# Reshaping a nanobody against a Burkholderia lyase

Our target was a probable chorismate pyruvate-lyase from Burkholderia, and our binder a 124-residue nanobody. The site combined short helices with neighboring loops on the enzyme's surface. Every structure and outcome here came from a prediction model, and real binding may differ.

The target sequence: MHWVDSIDIDVLPVEACWLQAGGSLTRRLQALGEYSLSVVSEHRAFPHADEMAGLEGFGAQDCWIREVVMSLDGVPCVCARTLVPTSGIDSDWQDVRKLGNVPLGHLLYHPSITRTCFEYSVVEGRSPLADLSLRFGRISGRRLARRSRFFKSEIPIQVSECFLPDFWSFAAPQVLEAECAG

The starting nanobody: QVQLQESGGGLVQPGGSLRLSCAASGRTDSYFTLGWFRQAPGKGREFVASILWKLDITDYTDSVKGRFTISRDNAKNTMYLQMNNLKPEDTATYYCARIPGDSEKIGNQEEYHWGQGTQVTVSS

Folding the sequences together gives this model.
């Protein structure tokens, strides 16, 4: 996948709004319907080449990986892939393992944490985020993704989120009424 | 609406101990984070410690690690901060707060729910 610092693709206003919106994705999703989160997998693996760059000096090691799907009214809307370097999961980020179905935001939207700006991608080719995203929703339609890194002290974690094709049915009717301004 | 009431502040000599309490009422969600913040005169409110209630997940600012311990009592809906080996630089007004896991930006204190504060003074 190609990650870029700005949206170069032709996207709808509602798509740009959701891709660029800062703050808690969970909070914004809960405004659209009955939110639920399911853990798809938690495992250790070496990061894929496109995932390594954001982890700086921590990318050349195995990561603890958490994959989730977030649904509205039982419909899969967003899938996410979180990479925690092994050195981080054994230290400053150890509590990520305790979350279960609790949203990651309870660890991330905390005073001790800093966050990078978003990078964006259209899901393409073979990548772990692409493979995860194809397990949910209809096959047709664009899958738009964003990612950022969060730091506790100096150790990053990388959170990548993919908006699934069915999500836009929840967001589109509310564009005129939603306050998606950043 | 969450209501928070602090107690347990006071005057103590360097090396001494105090235990702060924060009684919480009106909470409605299963997952919430309570924290302690402190404010010295002329400074902003700084993070001290937090606890994610249901999972008992704690965090501390570096300057208090090993000296302060945050804990909770589910039956009393009360959070505690045990402060040991107190130093003059710990002198501040201590506030209990609810920290949302879903804010517009990290550290946005405008979205927190605050108690009224309790004074801790460490002096010889």
């Amino acid at each position: 996948m190609h990650w870029v610092d700005s949206i170069d693709i032709d996207v709808l206003p509602v798509e740009a709004c959701w891709l660029q919106a800062g703050g808690s994705l969970t909070r914004r999703l809960q405004a659209l319907g009955e939110y639920s989160l399911s853990v798809v997998s938690e495992h250790r693996a070496f990061p894929h080449a496109d995932e390594m760059a954001g982890l700086e000096g921590f990318g050349a090691q195995d990561c603890w990986i958490r994959e989730v799907v977030m649904s509205l009214d039982g419909v899969p809307c967003v899938c996410a892939r979180t990479l925690v370097p092994t050195s981080g999961i054994d230290s400053d980020w150890q509590d990520v393992r305790k979350l279960g179905n609790v949203p990651l935001g309870h660890l991330l939207y905390h005073p001790s944490i800093t966050r990078t700006c978003f990078e964006y991608s259209v899901v393409e080719g073979r990548s772990p985020l692409a493979d995860l995203s194809l397990r949910f929703g209809r096959i047709s339609g664009r899958r738009l993704a964003r990612r950022s890194r969060f730091f506790k002290s100096e150790i990053p974690i990388q959170v990548s989120e993919c908006f699934l094709p069915d999500f836009w049915s929840f967001a589109a009717p509310q564009v005129l009424e939603a306050e998606c301004a950043g | 609406q969450v209501q928070l009431q602090e107690s347990g502040g006071g005057l103590v000599q360097p090396g001494g101990s105090l235990r702060l309490s924060c009684a919480a009422s009106g909470r409605t969600d299963s997952y919430f984070t309570l924290g302690w913040f402190r404010q010295a005169p002329g400074k902003g409110r700084e993070f001290v410690a937090s606890i994610l209630w249901k999972l008992d997940i704690t965090d501390y600012t570096d300057s208090v690690k090993g000296r302060f311990t945050i804990s909770r009592d589910n039956a009393k809906n009360t959070m505690y901060l045990q402060m040991n080996n107190l130093k003059p630089e710990d002198t501040a007004t201590y506030y209990c707060a609810r920290i949302p896991g879903d804010s517009e930006k990290i550290g946005n204190q405008e979205e927190y729910h605050w108690g009224q504060g309790t004074q801790v003074t460490v002096s010889s």

We numbered each chain sequentially, without an antibody scheme. At the start, CDR1 and CDR2 lay against the target's D95 to H110 stretch, framework residues F37 and F47 covered the target's P111, and CDR3 reached across to the target's G23, S24 and R27. Each mutant was built on, and compared with, the best design so far, which we'll call the template.

## I99R and S103T

Our first mutant, I99R with S103T in CDR3, was predicted to bind far more weakly. In the template, I99 rested on the target's P111, and S103 shared a backbone hydrogen bond with the target's S24. The mutant could not be placed reliably. Putting a charge against proline may have been costly, but we couldn't separate the two replacements.

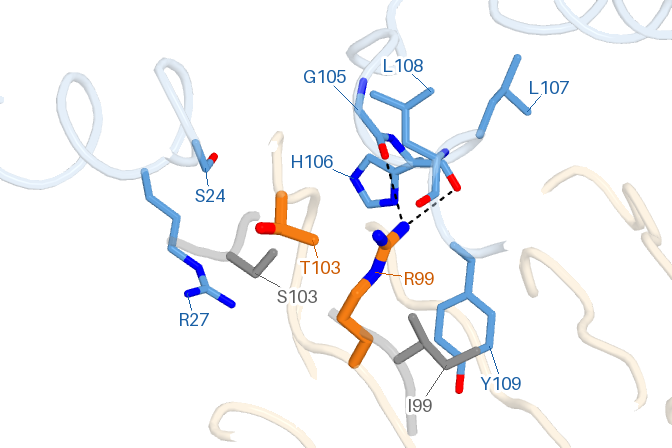
I99R and S103T near the target's S24, R27 and Y109, with old side chains gray, new ones orange and target residues blue. Each close-up shows one of several predicted models, with close polar atoms joined by dashes; the description keeps to bonds found in a majority of the models.

## D59W, P100T and D102R

With D59W, P100T and D102R, predicted affinity fell sharply. D59 in CDR2 had touched the target's H110, hydrogen-bonded to its S112 and paired with its K152. In CDR3, P100 had grazed the target's Y109, while D102 lay against its R27. No dependable complex emerged, plausibly because two acids beside positive target residues were gone.

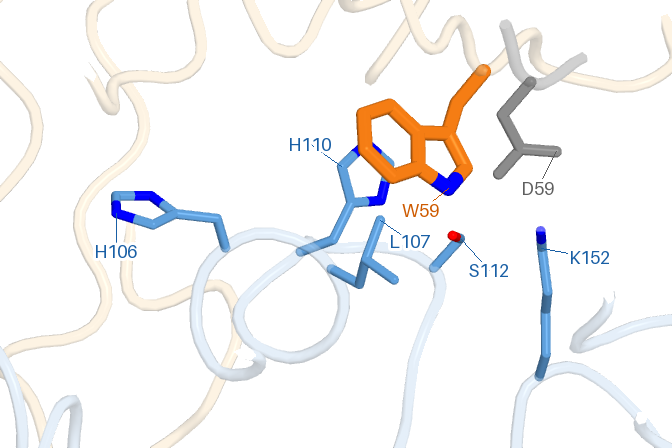
D59W beside the target's H110, S112 and K152.

## Y31Q

Y31Q in CDR1 was predicted to impair binding. The tyrosine had leaned on the target's V102, and with glutamine the binder's position became uncertain. A flexible, polar amide probably covered that valine less well than a ring.

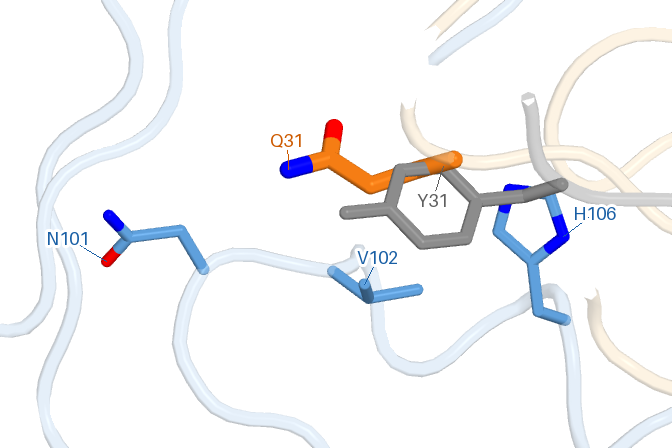
Y31Q near the target's V102 and H106.

## Y31D, D102Y and S103T

Combining Y31D, D102Y and S103T brought a large predicted loss. These positions had met the target's V102, R27 and S24, respectively, and the model found no convincing arrangement afterward. Trading a ring for a charge beside valine looked unfavorable, though either CDR3 replacement could have contributed.

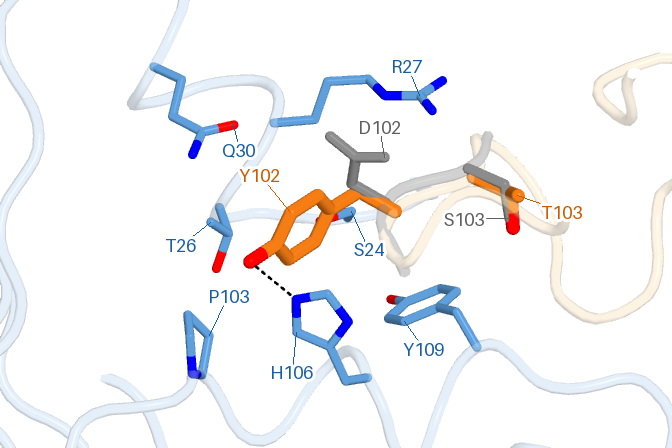
D102Y and S103T near the target's S24 and R27.

## Y31F, L52I and I106W

The mutant carrying Y31F, L52I and I106W was inferior by the score. Y31 had touched the target's V102, and L52 in CDR2 its H106, while I106 in CDR3 nestled among the target's L108, Y109, I113 and F150. Tryptophan might have overfilled that hydrophobic niche, but without a trustworthy structure this remained a guess.

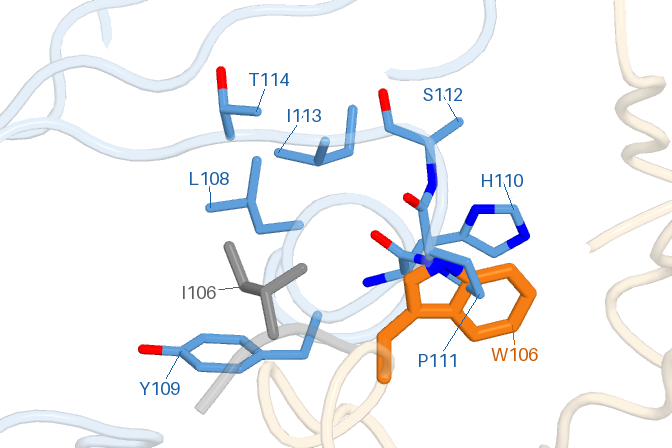
I106W, overlaid on the earlier design's pose, near the target's L108, Y109 and I113.

## S50L, G101T and S103G

S50L, G101T and S103G together were predicted to improve binding. In CDR2, leucine gave up serine's hydrogen bond to the target's H110 but covered both H110 and P111. T101 pressed against the target's H106 and Y109, which glycine had only brushed. Position 103 switched its backbone hydrogen bond from the target's S24 to Y109.

Elsewhere, L52 and I57 reached the target's L107, D59 moved its hydrogen bond from the target's S112 to H110, and E111 lost a salt bridge to the target's R27. Broader nonpolar contact may have outweighed the losses. All three replacements entered the template.

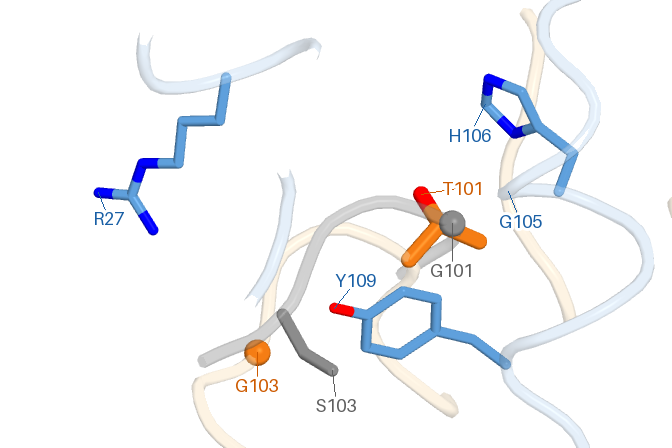
S103G and G101T near the target's H106 and Y109.

## L50V, I99V and G103A

Predicted affinity dropped steeply with L50V, I99V and G103A. L50 and I99 had both touched the target's P111, and G103 had bonded to its Y109. The mutant had no reliable placement. Two shorter side chains may have left gaps, or alanine may have strained the loop.

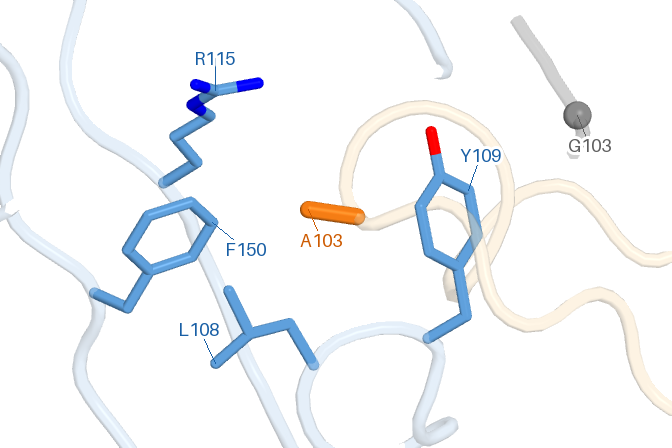
G103A, overlaid on the earlier design's pose, near the target's L108, Y109 and F150.

## D59S

D59S alone was predicted to weaken binding greatly. The aspartate had formed a hydrogen bond with the target's H110 and a salt bridge with its K152; with serine, the complex became uncertain. Serine can hydrogen-bond but carries no charge, which suggested that the carboxylate was an anchor.

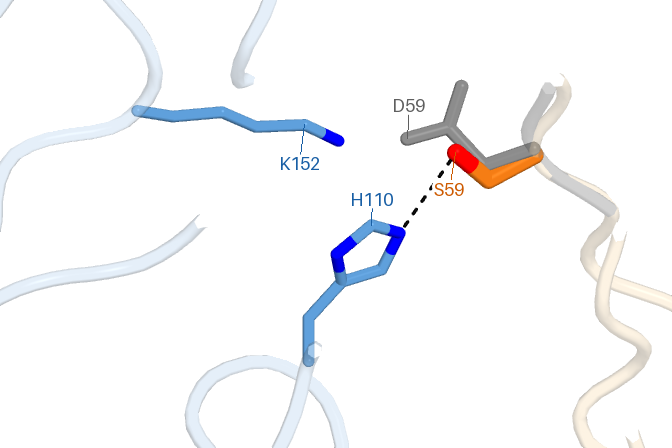
D59S beside the target's H110 and K152.

## I99L

Next came I99L, and a large predicted loss. Isoleucine had sat on the target's P111, whereas leucine gave no credible complex. Because the two are isomers, we inferred that shape mattered: branching next to the backbone may have suited the proline or steadied CDR3.

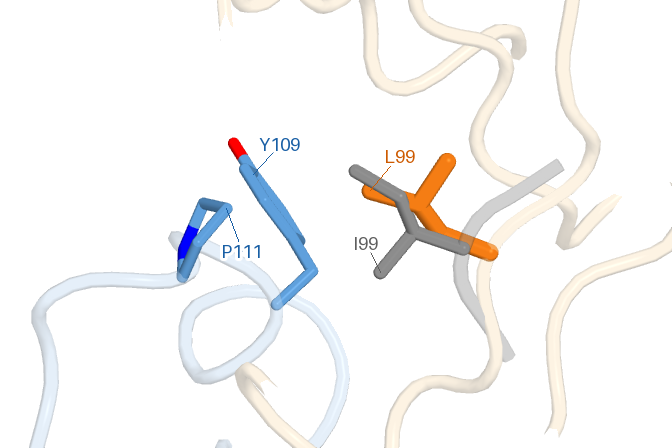
I99L beside the target's Y109 and P111.

## L52F

The L52F mutant was predicted to bind more tightly. Leucine had touched the target's H106 and L107; phenylalanine kept both and reached V102 as well. The binder's T101 also gained a backbone hydrogen bond to the target's H106. The broad ring probably covered this largely nonpolar patch better, and F52 joined the template.

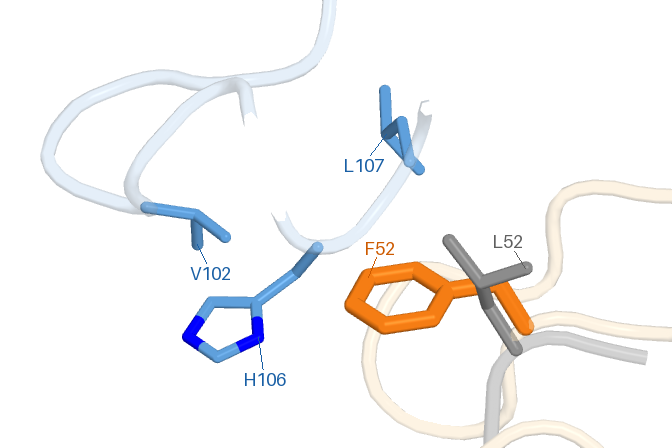
L52F against the target's V102, H106 and L107.

## L50V and F52Y

L50V with F52Y was far inferior by the score. The template's L50 covered the target's H110 and P111, and F52 its V102, H106 and L107. The model could not settle this mutant on the target. Valine may have fallen short, or tyrosine's hydroxyl may have lacked a partner.

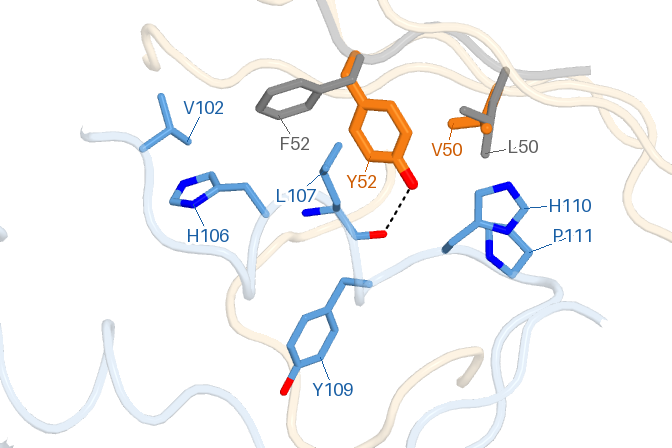
F52Y and L50V near the target's V102, H106, L107, H110 and P111.

## I57W and G103M

Pairing I57W with G103M was predicted to impair binding severely. I57 in CDR2 had fitted against the target's D95, K98 and L107, and G103 had bonded to its Y109. Both replacements added bulk, so crowding was plausible, but no dependable structure showed where.

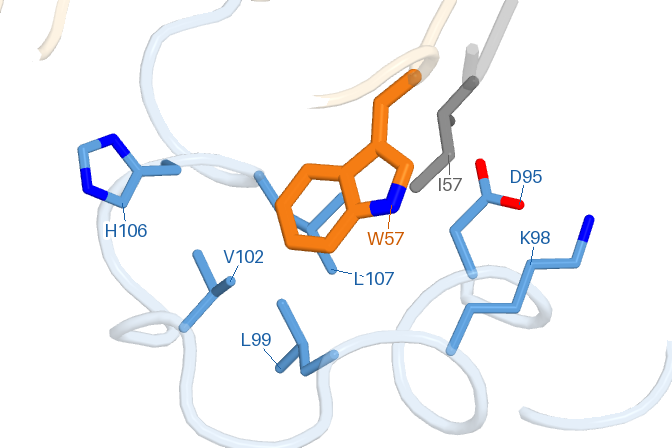
I57W near the target's D95, K98 and L107.

## L50F and P100Q

With L50F and P100Q, predicted affinity fell. F50 kept the target's H110 but lost P111, while Q100, like proline, merely skimmed the target's Y109. D102 gained a backbone bond to the target's R27, but F47 and D59 each lost an interaction with its H110, and F52 left its L107. The larger ring may have displaced its neighbors, although losing proline could also have loosened CDR3.

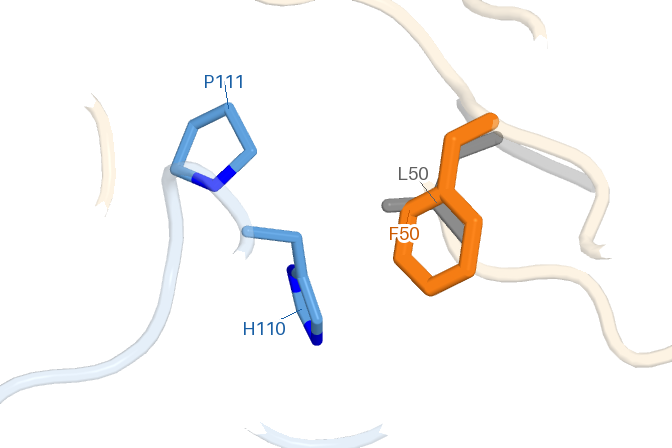
L50F beside the target's H110 and P111.

## G107N and E111D

G107N with E111D, both in CDR3, produced a predicted gain. Glycine had hardly reached the target's P111; asparagine lay against it and hydrogen-bonded to the backbone of the target's I113. Neighboring I106 exchanged the target's L108 for T114 and added a backbone bond with its H110. Position 111 had no lasting contact before or after, so N107 seemed the likelier contributor, though it was never tested alone. Both passed into the template.

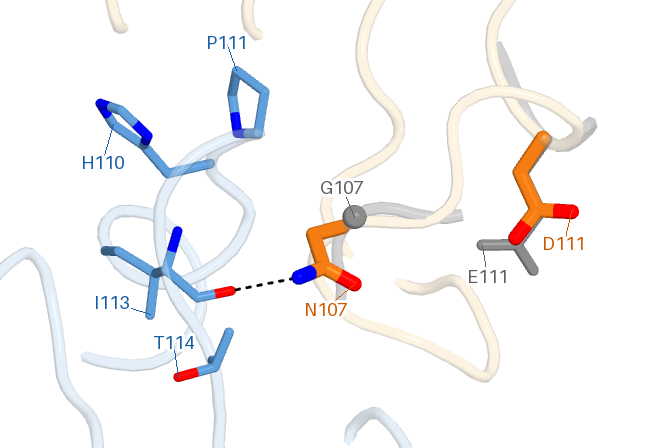
G107N and E111D, with the target's H110, P111, I113 and T114.

## L50G and I106V

The L50G and I106V mutant was predicted to bind much more weakly. Glycine abandoned the target's H110 and P111. V106 touched the target's Y109, H110 and P111, but lost I113, T114, F150 and the backbone bond to H110. G103 also lost its bond to the target's Y109. The smaller residues apparently left both patches underfilled.

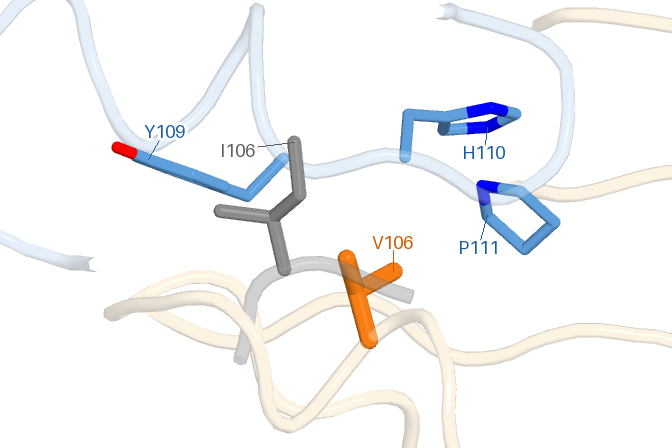
I106V near the target's Y109, H110 and P111, with the old binder overlaid on the new pose.

## G103I

For G103I, predicted affinity fell a long way. Isoleucine found new contacts with the target's G23, L108 and F150, but the backbone bond to Y109 disappeared. Along the loop, T101 left the target's H106, D102 stopped resting on its R27, and E104 lost its backbone bond with G23. The added side chain seemed to push CDR3 out of position, costing more than it contributed.

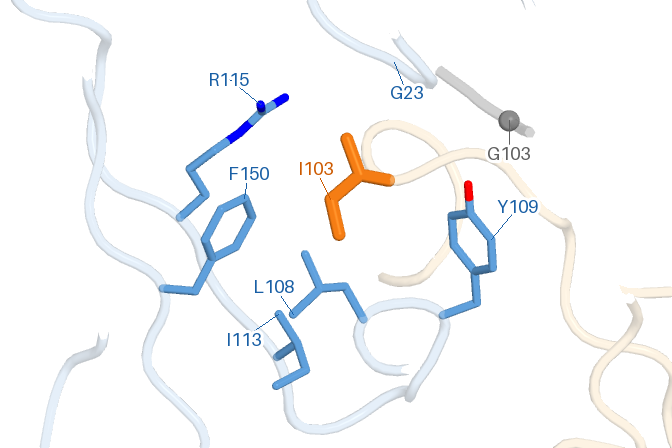
G103I near the target's G23, L108, Y109 and F150, with the old binder overlaid on the new pose.

## T101Q and D102Y

T101Q with D102Y gave a large predicted loss. T101 had rested on the target's H106, and D102 had lain against its R27, bonding through the backbone. No reliable complex remained. A longer polar residue and a bulky neutral one may both have fitted poorly, but their effects were inseparable.

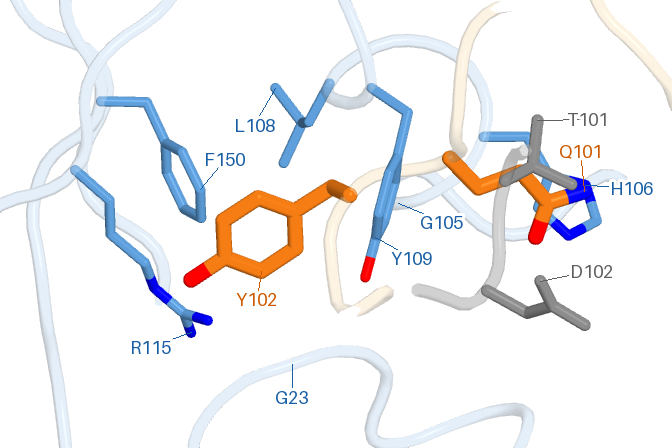
D102Y and T101Q, overlaid on the earlier design's pose, near the target's G23, H106 and Y109.

## What the predictions favored

The best design carried S50L, L52F, G101T, S103G, G107N and E111D. It was far superior to the start by the score, although its predicted interface was only moderately confident.

Its sequence: QVQLQESGGGLVQPGGSLRLSCAASGRTDSYFTLGWFRQAPGKGREFVALIFWKLDITDYTDSVKGRFTISRDNAKNTMYLQMNNLKPEDTATYYCARIPTDGEKINNQEDYHWGQGTQVTVSS

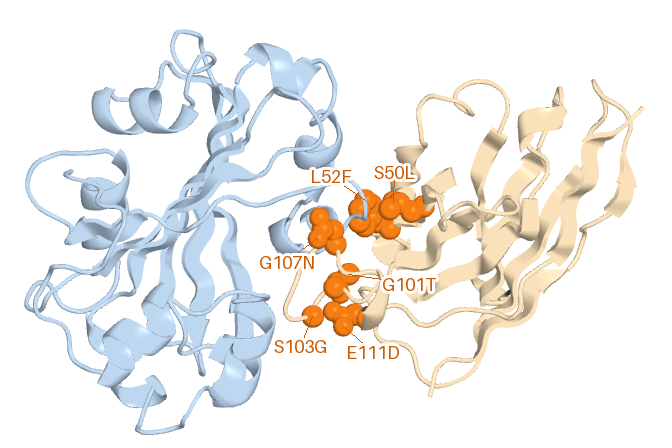
The whole final complex, with the target pale blue, the binder pale orange and side chains that differ from the start as orange spheres.

The predictions favored well-fitted hydrophobic cover: F37, F47 and L50 around the target's H110 and P111, Y31 and F52 over its V102, H106 and L107, and L55 and I57 along its D95 to L107 stretch. In CDR3, they favored I99, finally resting on the target's Y109, and I106 among its Y109, I113, T114 and F150.

Polar anchors framed that surface. D59 held the target's H110 and K152, D102 and E104 met its R27, with E104 also pairing with R28, and N107 bonded to its I113 backbone. Compact T101 sat on the target's H106, while G103 apparently let the loop bond to its Y109.

The clearest things to avoid, each a predicted loss on its own, were glutamine at binder position 31, serine at 59, leucine at 99 and isoleucine at 103. Combined replacements argued more tentatively against resizing L50 or I106, or giving up the acid at 102. Overall, the model favored close shape matching, a preserved charge at 59 and room for the CDR3 backbone to approach the target.